Changing a nanobody against a stress-response A/B barrel protein

An isoleucine on one of the target's helices stood out in this site, because side chains from every CDR loop of the starting nanobody gathered around it. The target was a stress-response A/B barrel domain-containing protein from Bacteroidota. All the structures and outcomes I describe were predicted by computation, and none was measured.

The target sequence was: MLRHIVMMKFADRETRDKSARQVASLLNNLPDTVVSLKRMETGINLNTSHAAYDLVLTADFENKEGLEAYRIHPEHVAILNYLKPLVANSTVVDYFIKL

The starting nanobody was: QVQLVESGGGLVQAGGSLRLSCAASGFTFSTYAMGWYRQAPGKEREFVAAISTDGGTTYYADSVKGRFTISRDNAKNTVYLQMNSLKPEDTAVYYCAVVHKEGYSELDFNLYWGQGTQVTVSS

Predicted structure:
């Protein structure tokens, strides 16, 4: 299994909660349409301090090919286009796990 | 400078075929997923097809499945769209696009589009 973790921080602090909920909703719908996406979990950060990120996703794939198939999937690209004006910072960790 | 130049558009009768080409320059083409989008007058730009960096994964809009084929030649920095069994509903400006960069594209707010090539399908 390949685990893909993304943390996002939204640019507009006034709309942070709204943006986090909307993006989480869009991400959580992806397992129904993206065959290579084996697991999706989202979390909205309870910590709102300056150093904290706002939203995390944890996604699992069989391998690197499954991750690429997810990245280019039109449903995922549509979410990226929605995210683009909203996100100030994000970070990514990809690693192999045994399940 | 990133450049995407589409070609191969034109006027064709319904049931006909066209092959679009997109020549890419100014970036390492083989590390980017590529796609085709289209925009009909008065409509939003819509997804047509996408292809992975090595060509092993492809996606198609439901409206074009079985009729259109996306392919790429990484040695020539070119992506293609073979369009068969064309319908009047396929009439649009077709855009080549950089879909995703391996490792970085989630943070890149700049999507690159070509100038587009007109496809007109007459009945």
């Amino acid at each position: 299994m390949l685990r893909h973790i993304v943390m996002m921080k939204f640019a507009d602090r006034e709309t942070r909660d709204k943006s986090a909920r909307q993006v989480a909703s869009l991400l959580n719908n992806l397992p129904d349409t993206v065959v290579s996406l084996k697991r999706m979990e989202t979390g909205i950060n309870l910590n709102t301090s300056h150093a904290a990120y706002d939203l995390v996703l944890t996604a699992d794939f069989e391998n690197k090919e499954g991750l690429e198939a997810y990245r280019i999937h039109p449903e995922h690209v549509a979410i990226l286009n929605y995210l683009k004006p909203l996100v100030a910072n994000s970070t990514v960790v990809d690693y192999f796990i045994k399940l | 400078q990133v450049q995407l130049v589409e070609s191969g558009g034109g006027l064709v009768q319904a049931g006909g075929s066209l092959r679009l080409s997109c020549a890419a320059s100014g970036f390492t083409f083989s590390t980017y997923a590529m796609g085709w989008y289209r925009q009909a007058p008065g409509k939003e730009r819509e997804f047509v097809a996408a292809i992975s960096t090595d060509g092993g994964t492809t996606y198609y809009a439901d409206s074009v499945k079985g009729r259109f084929t996306i392919s790429r030649d990484n040695a020539k920095n070119t992506v293609y769209l073979q369009m068969n069994s064309l319908k009047p509903e396929d009439t649009a400006v077709y855009y080549c696009a950089v879909v995703h960069k391996e490792g970085y594209s989630e943070l890149d707010f700049n999507l690159y589009w070509g100038q587009g090539t007109q496809v007109t399908v007459s009945s």

I number each chain sequentially, without an antibody numbering scheme. That isoleucine was target Ile72. The binder's CDR2 lay beside it, against target Glu68 and Ala69, while CDR3 reached across to Leu80 and Lys84 on the next helix and Ser90 on a strand. Each step altered the best design so far, which I call the parent sequence.

In the first step the binder was changed by Tyr59Ile/Phe109Asn, and predicted binding was impaired. In CDR2, Tyr59 had lain against target Ala69, Ile72, His73 and Pro74. Isoleucine lost Pro74 and a hydrogen bond to the Ala69 backbone, and binder Thr53 lost its hydrogen bonds to Glu68. In CDR3, Asn109 kept the backbone bond to target Lys84, so I suspect the missing ring at 59.

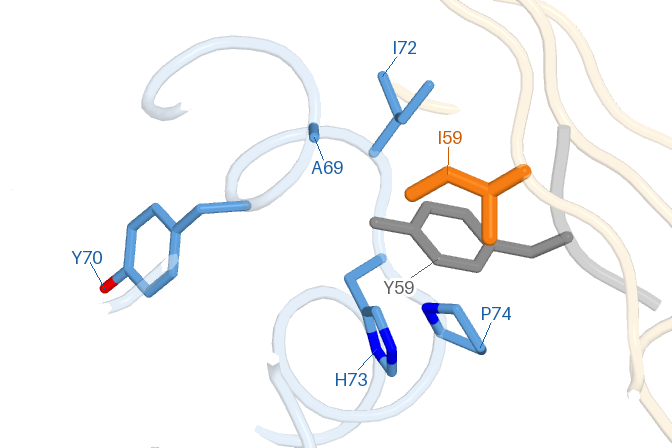
Tyr59Ile is shown near target Ala69, Ile72, His73 and Pro74, with the old side chain gray, the new one orange and target residues blue. Only one of the repeated predictions is pictured each time, with dashes for its possible hydrogen bonds; the description keeps to bonds found in a majority of the models.

The Ser52Phe/Leu111Val variant was predicted to be far less able to bind. Binder Ser52 had rested against target Glu68, while Leu111 in CDR3 only grazed Asn81. The variant could not be placed reliably, so crowding of the helix by phenylalanine is only a guess.

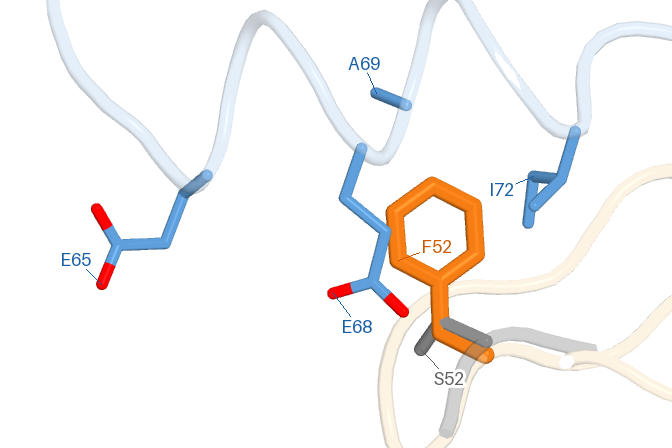
Ser52Phe is laid onto the parent's pose, beside target Glu65, Glu68, Ala69 and Ile72.

Predicted binding after Phe109Met/Leu111Thr was on par with that of the parent sequence, which stayed. Met109 preserved the hydrogen bond to target Lys84, understandably for a bond made by the backbone. Thr111 had no lasting contact, but the leucine had offered little to lose.

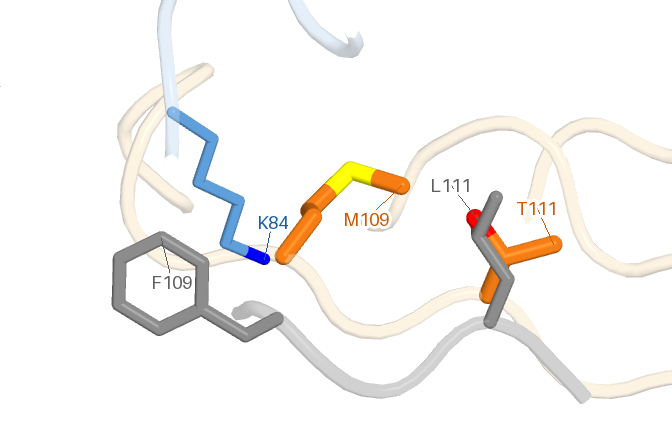
Phe109Met/Leu111Thr is shown near target Lys84, with the old binder laid onto the new pose.

The modelled interface after Thr57Val/Val99Asn was plausibly less stable. Binder Thr57 in CDR2 and Val99 in CDR3 had both leaned on target Ile72. No dependable pose emerged, though a polar amide would seem a poor partner for that hydrocarbon side chain.

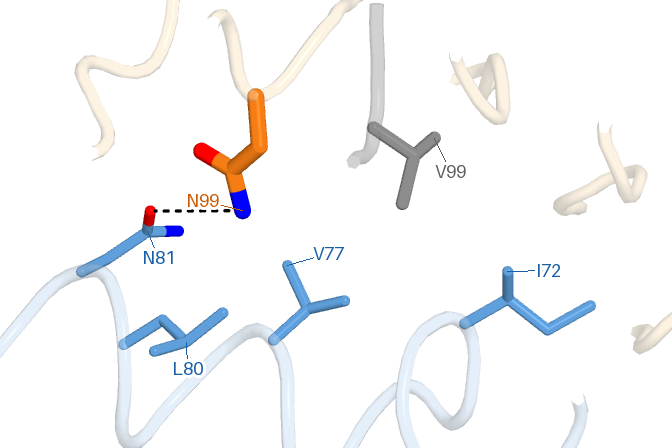
Val99Asn is shown with target Ile72, Val77, Leu80 and Asn81.

Next the binder was changed by Thr53Glu/Leu111Gly, and computed binding suffered. Binder Thr53 had held target Glu68 through both backbone and side-chain hydrogen bonds. A glutamate there would remove the hydroxyl and bring like charges together, a reasonable explanation that the variant's uncertain placement left unconfirmed.

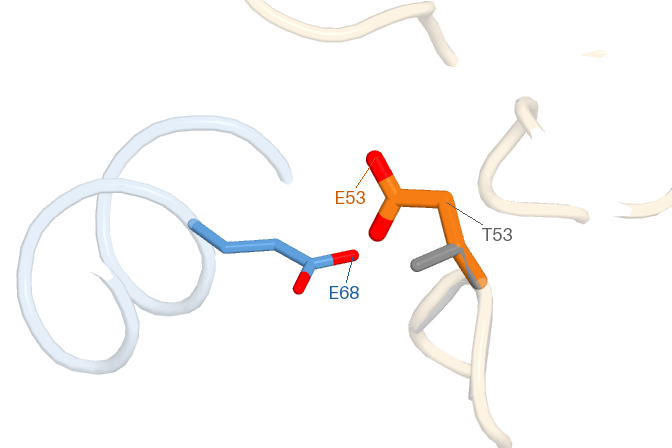
Thr53Glu is laid onto the parent's pose, next to target Glu68.

The Ala33Gly/Thr57Ile variant was predicted to bind better, and it became the parent sequence. Gly33 in CDR1 largely withdrew from target Ile72, while Ile57 covered Ala69 and Ile72 as threonine had. Farther off, binder Leu107 gained contact with target Met8 and Leu83. The larger nonpolar side chain at 57 may have suited the helix face, but neither change was tested alone.

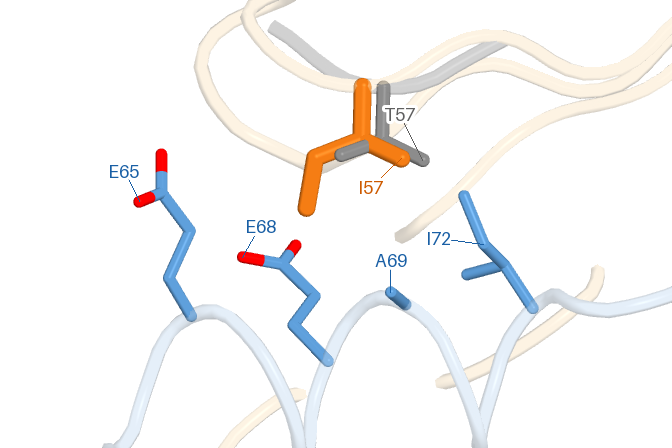
Thr57Ile is shown against target Glu65, Glu68, Ala69 and Ile72.

Predicted binding after Val99Leu/His100Gly was better than that of the parent sequence, and both changes were carried forward. Leu99 kept target Ile72 and extended to Val77. His100 had rested on target Arg71 and Ile72, whereas glycine merely brushed Arg71. The longer hydrophobic reach may have helped, or CDR3 may have settled more easily around a glycine.

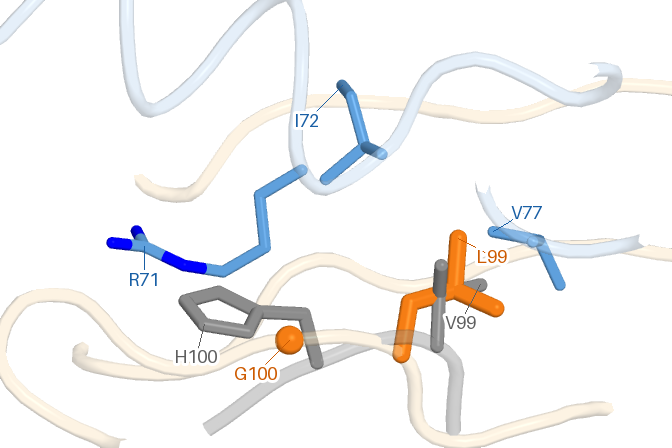
Val99Leu/His100Gly is shown with target Arg71, Ile72 and Val77.

After Gly100Trp/Leu111Asp, the computed interface was plausibly less stable. The tryptophan found no steady partner, and Asp111 traded leucine's packing against target Asn81 for a salt bridge with Lys84. Apparently that charge pair could not make up for the lost packing or the added bulk in the loop.

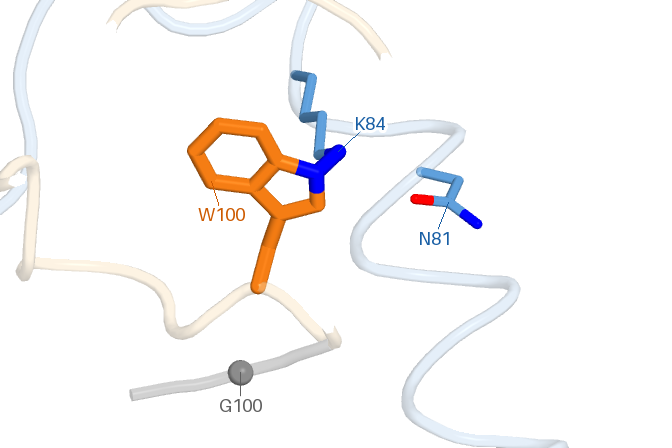
Gly100Trp is shown with target Asn81 and Lys84, the old binder laid onto the new pose.

The binder was then changed by Tyr59Trp/Glu102Asp, and weaker predicted binding followed. Trp59 reproduced the tyrosine's contacts, and Asp102 lost only faint ones with target Lys64 and Arg71, so the changed positions explained little. Elsewhere in CDR3, Ser105 lost its hydrogen bond to target Ser90, and Glu106 let go of target His4 and Leu80, which suggests a disturbed loop.

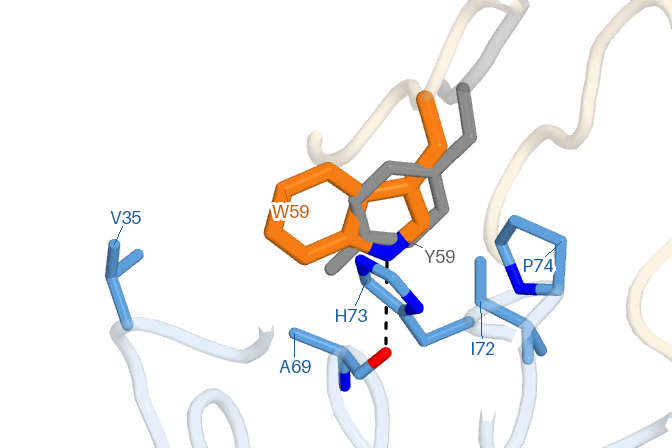
Tyr59Trp is shown among target Val35, Ala69, Ile72, His73 and Pro74.

The Leu99Gly/Lys101Asn variant was expected to be far less able to bind, and it had no trustworthy pose. Binder Lys101 had only skimmed target Arg71, but Leu99 had spanned Ile72 and Val77. Stripping the cover from that hydrophobic patch seems the likelier cause.

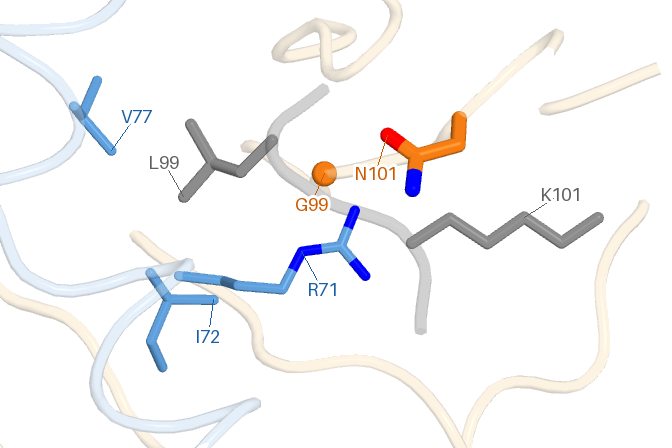
Leu99Gly/Lys101Asn is shown with target Arg71, Ile72 and Val77.

Computed binding after Thr53Leu/Gly100Phe was worse than that of the parent sequence. Leu53 still touched target Glu68 but made no hydrogen bonds to it, and binder Ser52 lost contact with it too. Phe100, like the earlier tryptophan, found nothing to hold. I infer that the carboxylate was better served by hydrogen-bond donors than by a greasy neighbour.

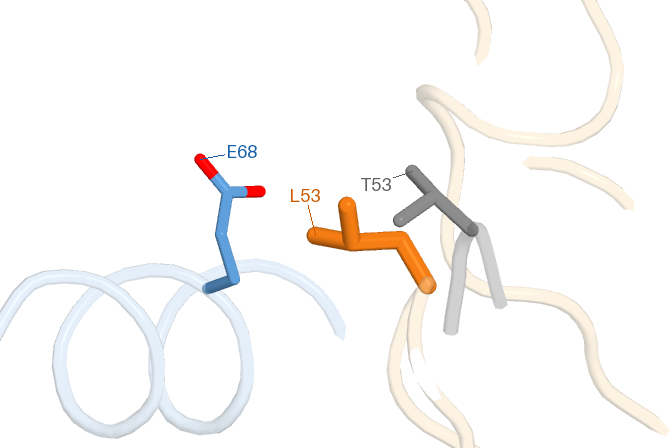
Thr53Leu is shown beside target Glu68.

The predicted interface after Leu99Pro/Glu106Met was plausibly less stable. Pro99 left target Ile72 and scarcely reached Val77. In a shifted pose, Met106 lay against target Leu83, Val87 and Ser90, giving up glutamate's hydrogen bond to His4 and its packing with His76 and Leu80. Binder Ser105 and Leu107 also lost their hold on Ser90, and the new contacts apparently did not compensate.

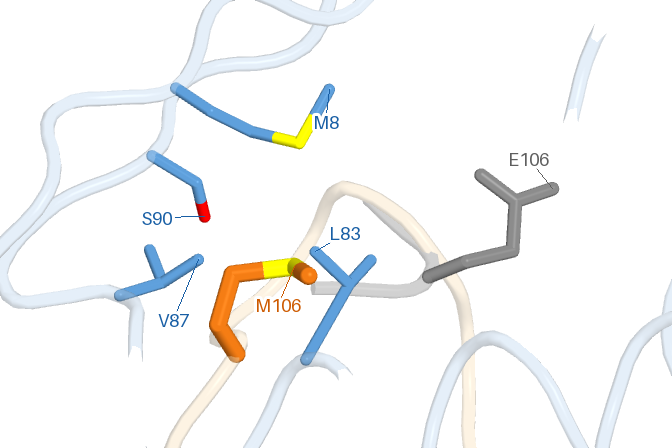
Glu106Met is shown near target Met8, Leu83, Val87 and Ser90, with the old binder laid onto the new pose.

When the binder was changed by Tyr59Thr/Gly100Ala, predicted binding was greatly impaired. Thr59 hardly reached target Ile72 and Pro74, and its neighbours loosened, with binder Thr53 losing its side-chain bond to Glu68 and Ile57 coming off Ile72. Ala100 did settle against target Arg71. As in the first step, the ring at 59 seemed to steady the rest of CDR2.

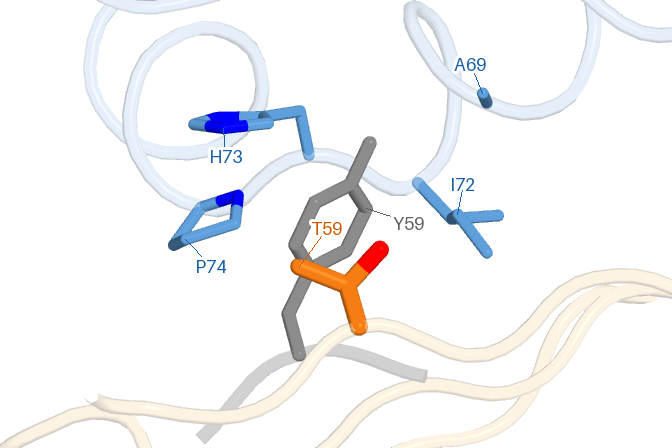
Tyr59Thr is shown with target Ala69, Ile72, His73 and Pro74.

The Leu107Phe/Leu111Ile variant was predicted to bind about as well as before, and was not kept. Phe107 in CDR3 added target Val6 and Leu80 but gave up Leu83. Meanwhile binder Phe109 lost Leu80, and Ile111 made only glancing contact with target Val77 and Asn81. Hydrophobic packing appeared to be redistributed without net gain.

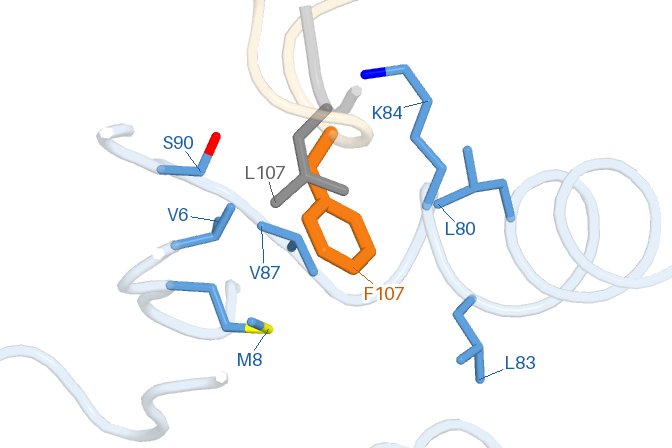
Leu107Phe is shown among target Val6, Met8, Leu80, Leu83, Val87 and Ser90.

Modelled binding after Lys101Ala/Glu102Asp was level with that of the parent sequence, which remained in place. Both original CDR3 residues had been marginal neighbours of target Arg71. Ala101 gained a backbone hydrogen bond to it and Asp102 stayed peripheral. The contacts did not explain why the new bond brought no benefit.

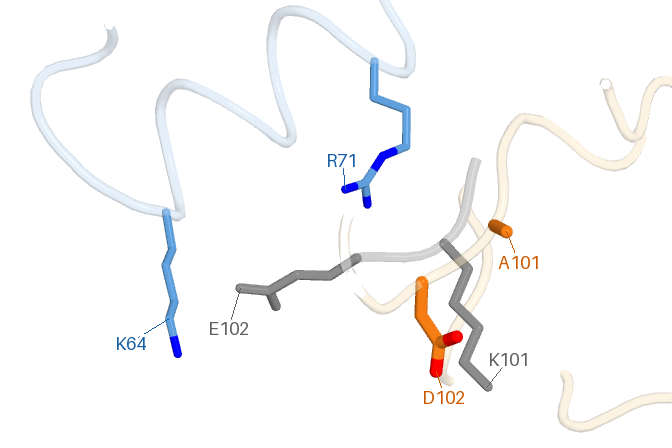
Lys101Ala/Glu102Asp is shown near target Lys64 and Arg71.

After Gly33Ser/Thr53Val, the modelled interface was plausibly less stable. Ser33 formed a hydrogen bond to target Glu68 and touched Ile72, but Val53 nearly lost Glu68. In CDR3, Tyr104 gained a backbone bond to target Arg71 as Ser105 lost its bond to Ser90. Valine resembles threonine with a methyl in place of the hydroxyl, so this again hinted that the hydroxyl mattered.

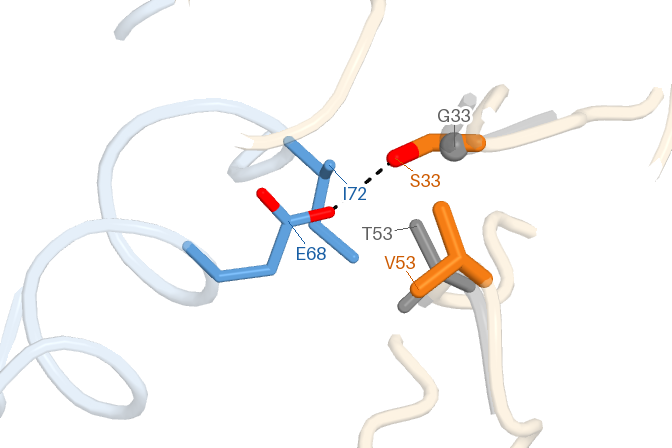
Gly33Ser/Thr53Val is shown with target Glu68 and Ile72.

The binder was next changed by Tyr59Phe/Leu99Val, with no net effect on predicted binding, and the parent sequence stayed. Phe59 kept the tyrosine's packing without the hydrogen bond to target Ala69, suggesting that the ring mattered more than its hydroxyl. Val99 held target Ile72 but lost Val77, which cautions against crediting leucine alone for the earlier gain.

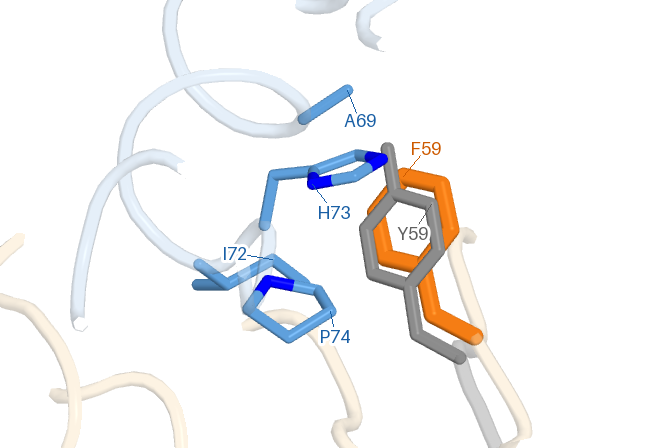
Tyr59Phe is shown against target Ala69, Ile72, His73 and Pro74.

The Ser52Asp/Thr53Leu variant was expected to be less able to bind. Asp52 gave up serine's contact with target Glu68 and only brushed Ile72, while Leu53 lost the hydrogen bonds to Glu68. Removing a donor and adding a negative charge probably made CDR2 a poor host for that glutamate.

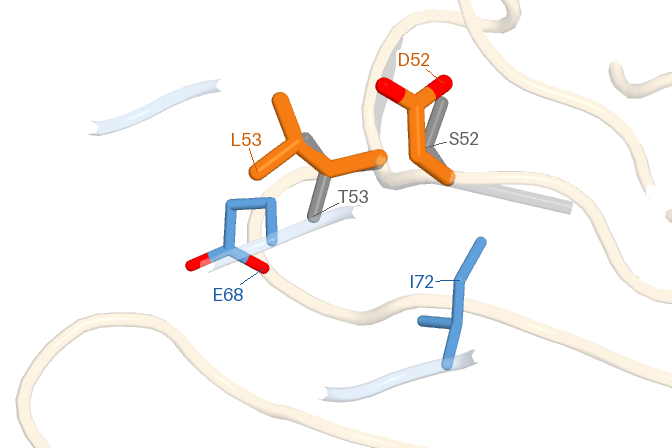
Ser52Asp/Thr53Leu is shown beside target Glu68 and Ile72.

Predicted binding after Glu102Leu/Ser105Gly was better than that of the parent sequence, and both changes were kept. Glu102 had hovered near target Lys64 and Arg71, but the pose shifted and Leu102 lay against Val6 and Leu80. Gly105 gave up serine's contacts with target Ser90 and Val92, while the backbone of binder Gly103 bonded to Ser90 instead. Binder Lys101 and Phe109 gained packing on Arg71 and Leu83 respectively, although Glu106 lost target His4 and Leu80, and Leu107 lost Val87. Perhaps a more flexible loop let the leucine reach a nonpolar surface, but the two effects were not separated.

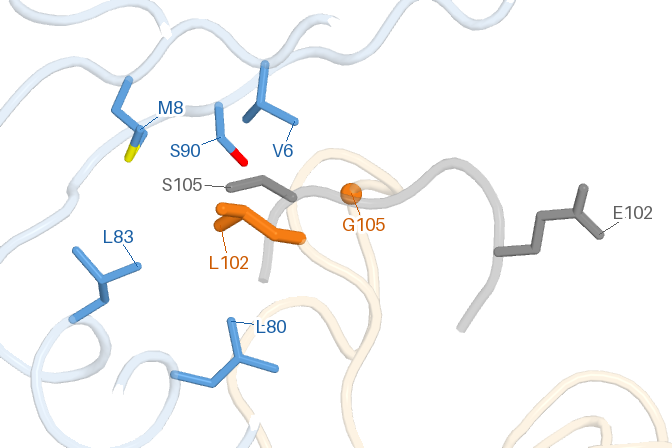
Glu102Leu/Ser105Gly is shown with target Val6, Met8, Leu80, Leu83 and Ser90, the old binder laid onto the new pose.

That design was the best overall. It carried Ala33Gly/Thr57Ile/Val99Leu/His100Gly/Glu102Leu/Ser105Gly, had a confidently modelled interface, and was predicted to bind far better than the starting nanobody.

Its sequence was: QVQLVESGGGLVQAGGSLRLSCAASGFTFSTYGMGWYRQAPGKEREFVAAISTDGGITYYADSVKGRFTISRDNAKNTVYLQMNSLKPEDTAVYYCAVLGKLGYGELDFNLYWGQGTQVTVSS

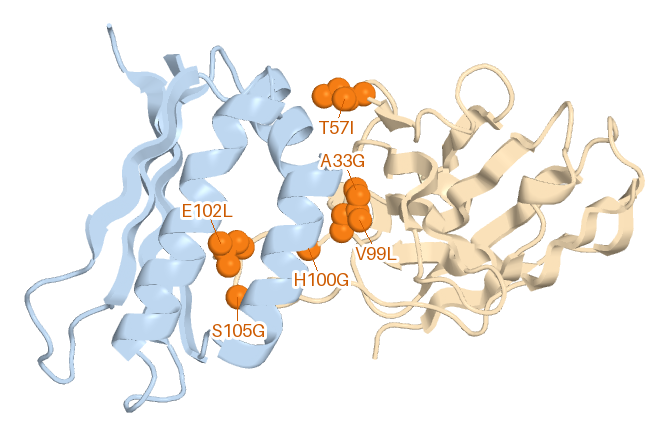
The whole final complex is shown with the target pale blue, the binder pale orange and side chains that differ from the start as orange spheres.

So what did this target want from a binder? Around target Ile72, the predictions favored nonpolar cover: isoleucine at binder position 57, leucine or valine at 99, and a tyrosine or phenylalanine ring at 59 stretching to target Pro74. At target Glu68 they favored small polar partners, binder Ser52 and especially the hydrogen-bonding Thr53. Toward the strands, they favored a CDR3 with leucine at 102 against target Val6 and Leu80, a hydrophobic residue at 109 near Leu83 and Val87, and hydrogen bonds to Ser90, finally supplied by binder Gly103 and Asp108. Glycines at binder positions 33, 100 and 105 accompanied the gains, possibly by making room or easing the loops.

Because the changes came in pairs, each preference remains an inference. With that caution, the predictions argued against bulk or negative charge at binder position 52, replacing the threonine at 53, removing the ring at 59, putting glycine, proline or asparagine at 99, and placing a large aromatic side chain at 100.